Engineer: The target is flavodoxin, with this sequence: MYKKVLIICRSVHHNNTLSIAKAIGEELNAEIIKPSEFNNKTISDYDLIGFGSGIYNGKHHQSILNLIDELKAQNHKHTFIFSTSTIPVEAMHKNLKKSLIAKEFQIVGEYYCKGFMNYSFTKHLGGFNKGRPNDKDLEKARDFAKKLMNNNM

The starting design is a 94-residue minibinder: QPIRDDDDEDDAEDFKEQLLSKARKQLKRKKTKGIRLLLDRVSNMSPENVFEFYEDLEDEFDKFDEDDDDEETFEKIVERVIDKYDREEEDRRR

Structure prediction before any mutation:
Amino acid sequence: MYKKVLIICRSVHHNNTLSIAKAIGEELNAEIIKPSEFNNKTISDYDLIGFGSGIYNGKHHQSILNLIDELKAQNHKHTFIFSTSTIPVEAMHKNLKKSLIAKEFQIVGEYYCKGFMNYSFTKHLGGFNKGRPNDKDLEKARDFAKKLMNNNM
Amino acid sequence: QPIRDDDDEDDAEDFKEQLLSKARKQLKRKKTKGIRLLLDRVSNMSPENVFEFYEDLEDEFDKFDEDDDDEETFEKIVERVIDKYDREEEDRRR
């Protein structure tokens, strides 16, 4: 059982990623903050840190990546990754995983979810994934969080 | 996670189908060259190539101001990304 859990979430459009963060955070009893609210001096207080954002240009929001690049080595602190995107494929997490591994995090789970996108190109076609994340996506997010707890109990 | 399975292919195929469906729907509402070009080209792409093509489209659209985002601009961007894709496809066949 994790004692103190932090979720760092950057959600730009329609609160897609934030709704996932809240579903996961409820199960983990986590604090949820934006990257701009992060205080590097308190990172040692948390034994699990989640990172999540929408996917832009095939990777997580730059504010998440920049935050991690500024960290000291974390000596195998547990972390998990989540995202919302038009197409949730494993490649979408590649850059964030590389950054976390470089900072000596231990990645214990990943969650990919479709999210409603009506921005830039997708607005010309009336948006993609309308209504996502939905209640079933939130339930899967809660199941993901429960698996994190079971794998480390 | 190191083992790829049919889930990745299903996601790409689902995206291709969604893209084609939305392009067809938009053409029924208003016939525009940009969306017709998109539909025709994507119809002949593998699902995995559609994903890369979509990322290129998104990158090019992000360079433009929303106030300048009209049908003519949309058409020019689609043409440019199609030209890039066709050149890269030709190179891969060598």

How does it sit on the target?

Analyst: All structures and effects here are computed, not measured, and come from comparing predicted interfaces. Residues are the binder's unless I assign them to the target.

L19, L38, Y54, L57, F61 and F74, drawn from four helices, surround target F121. F15 and F51 cover a neighboring patch around target I87, while F15, Q18, L19 and K22 meet target F128. At the edge, D62 hydrogen-bonds to target S120, and D69 forms a salt bridge with target K123.

Engineer: Imagine a variant differing only by E58L+F74V. How does its affinity compare?

Analyst: Predicted affinity is lower, so the start remains the running best. E58 in helix 3 only grazes the target, whereas F74 in helix 4 rests against target F121 and H124. Valine may underfill that space, but the variant has no reliable pose, and neither change is isolated.

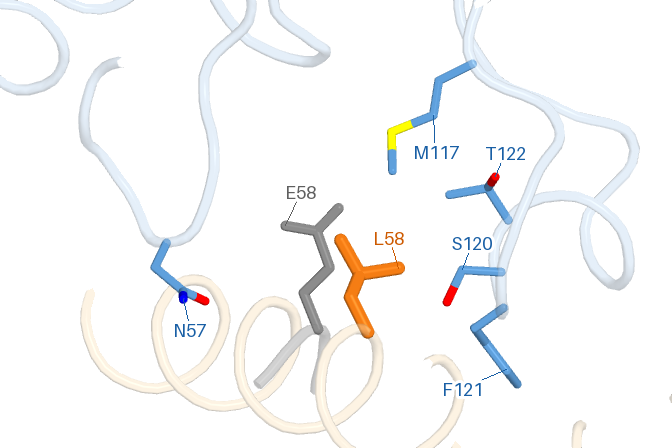
E58L near target N57, S120 and F121, with the old side chain gray, the new one orange and target residues blue. Each close-up shows one of several predicted models, with close polar atoms joined by dashes; the discussion ignores those that don't recur across predictions.

Engineer: What happens to binding with L38A+E58D?

Analyst: Predicted binding decreases, and both changes are dropped. L38 in helix 2 touches target F121, which alanine may be too short to reach, while aspartate shortens position 58 but keeps its charge. The new pose is too uncertain to check either effect.

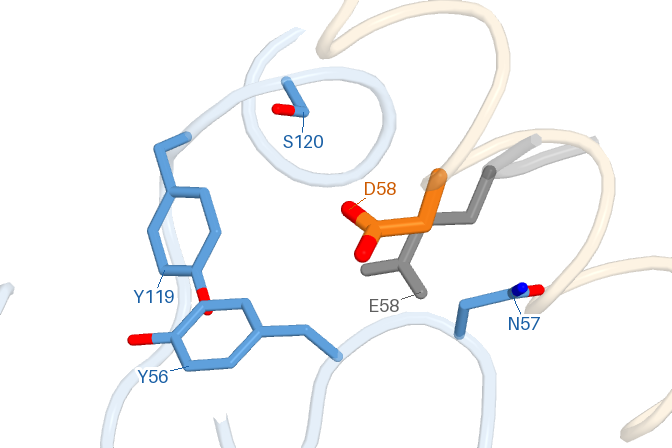
E58D near target Y56, N57, Y119 and S120.

Engineer: How is binding affected by F15L+Y54F+D59K?

Analyst: Hardly at all in the prediction, so the running best stands. The pose shifts: L15 keeps target I87 and F128 but loses T86, and F54 trades target T122 for I87 and F128. K59 stays peripheral. Hydrophobic replacements seem tolerable here, although some packing elsewhere disappears.

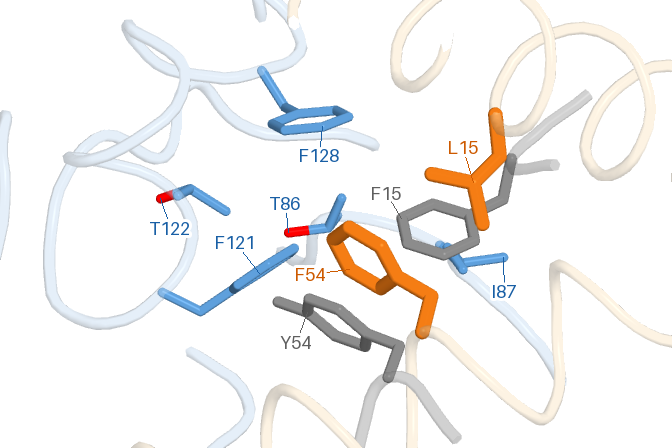
Y54F and F15L with target T86, I87, F121 and F128.

Engineer: How does affinity compare with D59R alone?

Analyst: It is predicted to be higher, making this the running best. Both side chains only brush target N57 from helix 3, so the contacts don't explain why reversing the charge helps.

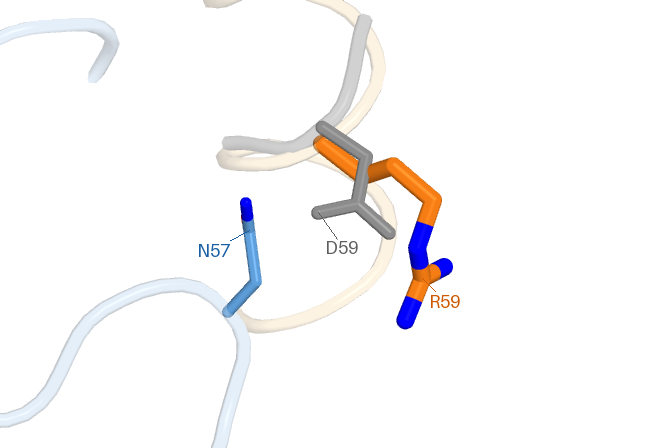
D59R beside target N57.

Engineer: Suppose L38Q+Y54I+D62N is added. What happens to binding?

Analyst: Predicted binding falls sharply, and the changes are discarded. Glutamine puts a polar group where leucine meets target F121. Isoleucine removes a tyrosine that, in the running best, spans target I87 and F121 and hydrogen-bonds to target T86. Asparagine neutralizes the partner of target S120. Any of these could matter, and no dependable pose emerges.

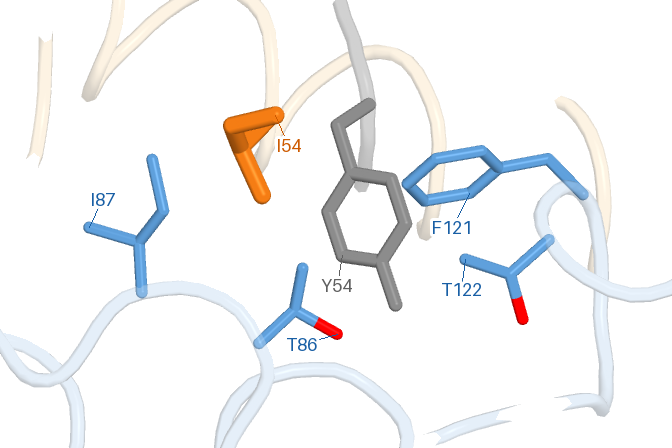
Y54I among target T86, I87, F121 and T122.

Engineer: How does F61A affect binding?

Analyst: Very negatively, by prediction, so F61 stays. Its ring reaches from helix 3 to target S120, F121 and H124, of which alanine retains only F121. L19 and L38 also lose target F121, and new contacts elsewhere don't compensate. The ring probably helps shape the whole pocket.

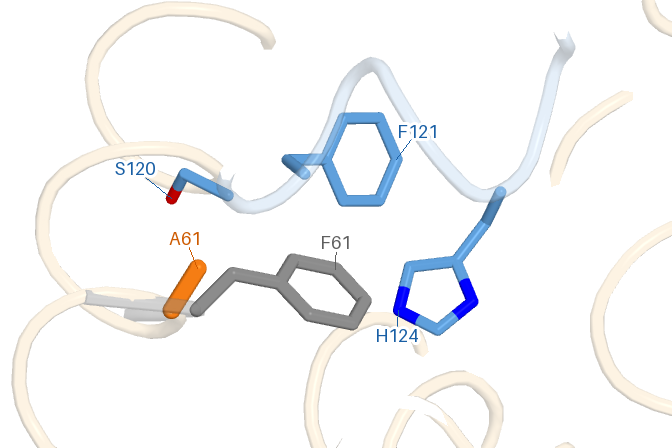
F61A with target S120, F121 and H124.

Engineer: Picture the running best with A12I+E58H+D69V. Where does its affinity stand?

Analyst: Modelled affinity is higher, and all three changes carry forward. In helix 1, I12 reaches target V89, where alanine offered little contact. H58 lies against target Y119 and S120, replacing a hydrogen bond from its own backbone. In the loop, V69 still touches target H124 but gives up aspartate's salt bridge and hydrogen bond. D8 also gains target Y112. Added packing may outweigh the polar losses, though no single change can take the credit.

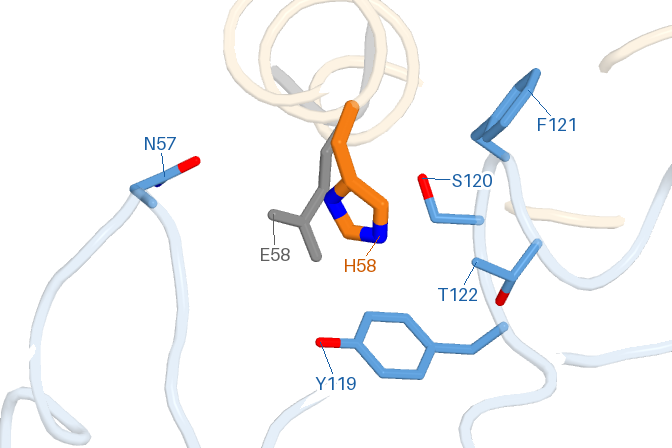
E58H near target N57, Y119, S120 and F121.

Engineer: What does binding do with H58E+E66G?

Analyst: Predicted binding increases, giving a new running best. The restored E58 only skims target residues 55 to 58. G66 gives up glutamate's packing and its salt bridge to target K123, but its backbone hydrogen-bonds to target H124, while D67 engages target S120 and K123. Glycine's flexibility may let the loop settle better, although its effect isn't isolated.

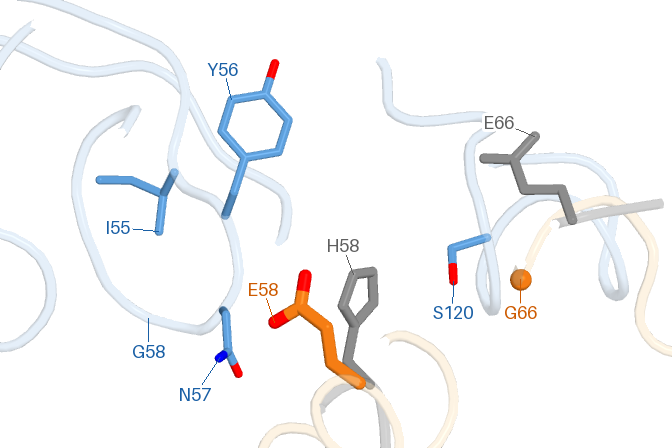
E66G and H58E near target I55, Y56, N57, G58 and S120, with the old binder laid onto the new pose.

Engineer: How is binding affected by L19F+Y54F+F61A?

Analyst: Negatively, in the prediction, so none is kept. F19 exchanges target F121 for L125, F54 adds target T122 and F128, and A61 scarcely reaches the target. L38 also loses target F121, again suggesting a disturbed pocket.

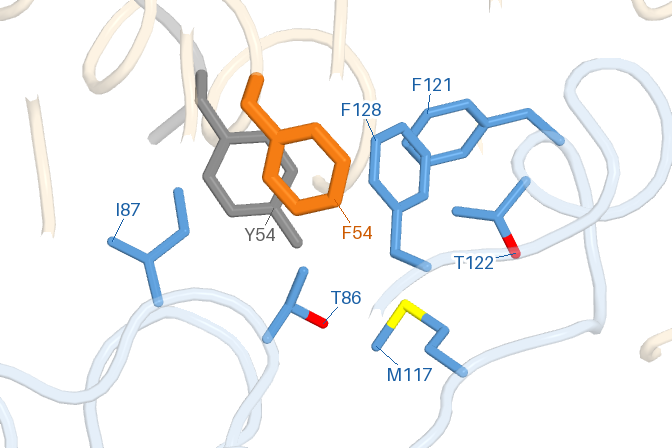
Y54F with target T86, I87, F121, T122 and F128.

Engineer: And if F61A is the only difference from this running best, how does affinity compare?

Analyst: Expected affinity is far lower, and F61 stays. Alanine loses target H124, as does the G66 backbone, and L19 and L38 again part from target F121. The need for the ring appears to survive the loop changes.

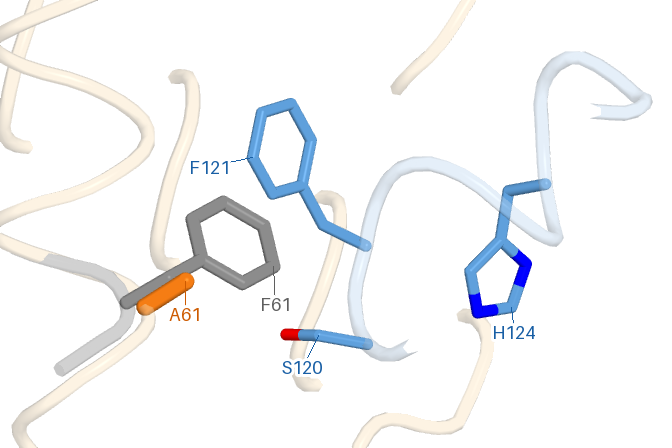
F61A beside target S120, F121 and H124.

Engineer: What happens to binding with F15W+F61W+V69T?

Analyst: Computed binding decreases greatly, leaving the running best in place. Both tryptophans keep the phenylalanines' partners, and T69, like valine, hardly meets target H124. However, L19 and L38 lose target F121, and D8 loses its hydrogen bond to target Y112. The larger rings may push neighboring contacts apart.

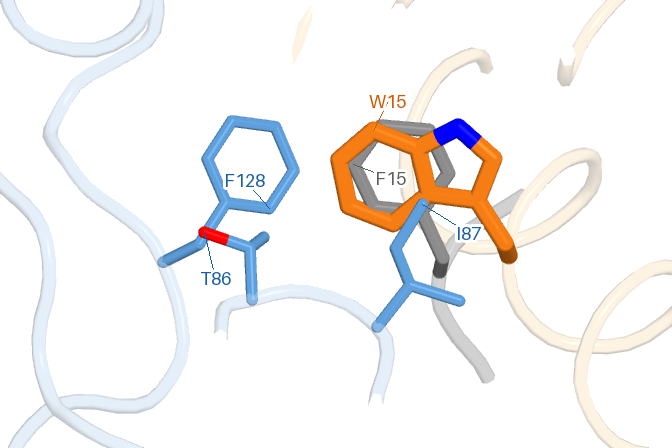
F15W with target T86, I87 and F128.

Engineer: How does Q18E+E55L affect binding?

Analyst: It doesn't much, by prediction, and neither change is retained. In helix 1, E18 keeps target F128 and the hydrogen bond to target N129's backbone, but loses the one to its side chain. Position 55 remains marginal. New hydrogen bonds from Y54 and E58 may offset the loss.

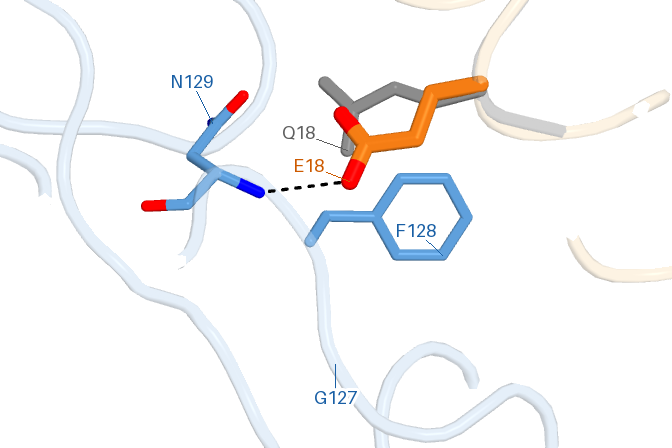
Q18E beside target G127, F128 and N129.

Engineer: Imagine only D7R differs. How does affinity compare?

Analyst: Predicted affinity is comparable, so D7 remains. This helix 1 aspartate has no stable partner. Arginine comes near the likewise positive target K140, apparently at little cost.

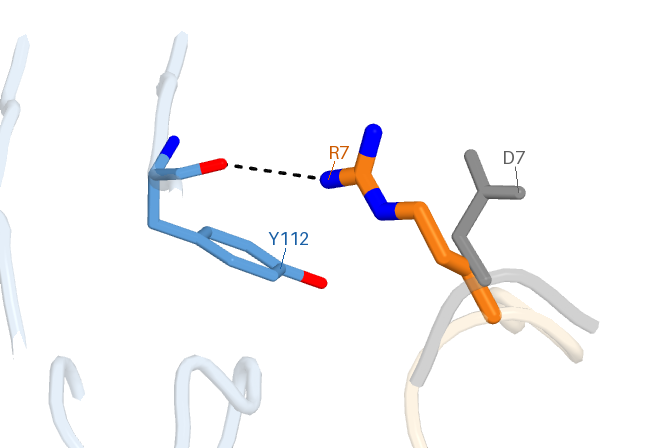
D7R with target Y112.

Engineer: What happens to binding with D11E+A23G+F74Y?

Analyst: It is predicted to decrease, and the variant is set aside. E11 preserves the contact with target P88 and the salt bridge to target K114. Position 23 stays peripheral, though glycine may destabilize helix 1. Y74 adds a hydrogen bond to target F121's backbone, but L19 and L38 lose that residue and F61 loses target H124. Accommodating the hydroxyl may cost packing.

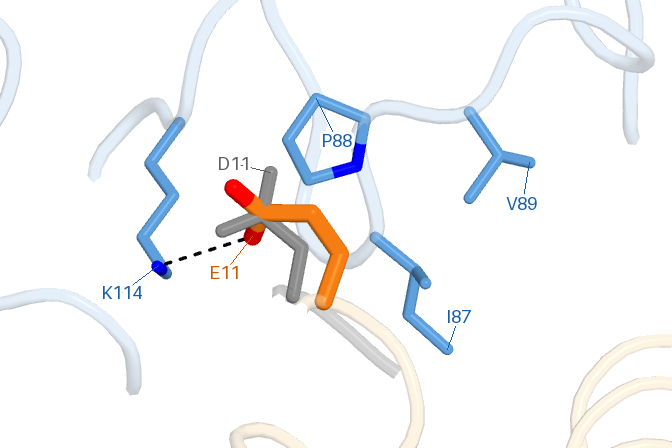
D11E near target I87, P88, V89 and K114.

Engineer: How is binding affected by I3V+I35T+F61W?

Analyst: Negatively, as modelled, so the running best holds. Positions 3 and 35 make little contact before or after. W61 keeps target F121 and H124 and adds S120, but the hydrogen bonds from G66 and D67 vanish. Its bulk may displace the loop, though the other changes could contribute.

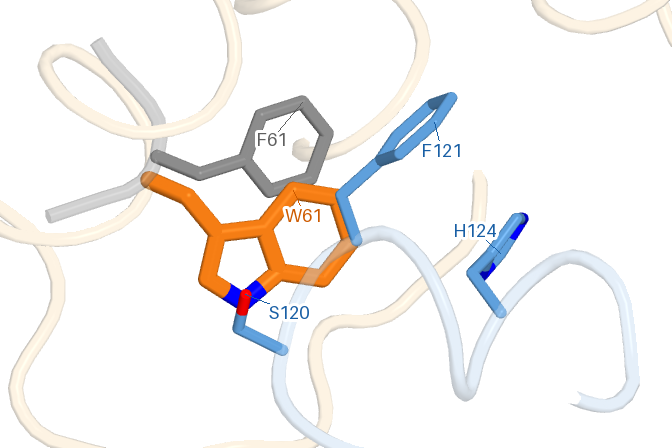
F61W with target S120, F121 and H124.

Engineer: Which design is best overall?

Analyst: The one carrying A12I+D59R+E66G+D69V, with a confidently modelled interface and far better predicted binding than the start: QPIRDDDDEDDIEDFKEQLLSKARKQLKRKKTKGIRLLLDRVSNMSPENVFEFYEDLEREFDKFDGDDVDEETFEKIVERVIDKYDREEEDRRR

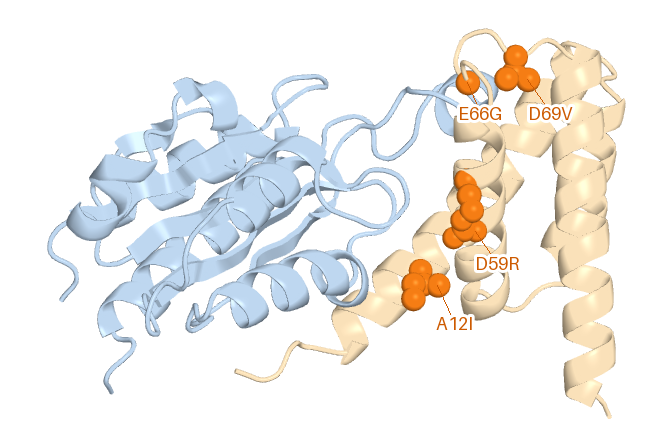
The final complex, with the target pale blue, the binder pale orange and side chains that differ from the start as orange spheres.

Engineer: What does this target want from a binder?

Analyst: The predictions favor a closely fitted hydrophobic pocket around target F121, built from L19, L38, Y54, L57, F61 and F74. Phenylalanine at 61 has the clearest support: alanine alone is very costly, and both tryptophan variants fare worse. Evidence for keeping L38, F74 and an aromatic ring at 54 comes only from combined changes.

They also favor nonpolar side chains at 12, 15 and 51 against the target's I87 and V89 patch, Q18 and K22 along target F128, and acidic residues at 11 and 14 beside target K114. Arginine at 59 helps for unclear reasons, and the favored loop has glycine at 66 and valine at 69. Avoid shrinking, enlarging or adding polarity to the pocket at the expense of its fit around target F121, even when new contacts appear elsewhere.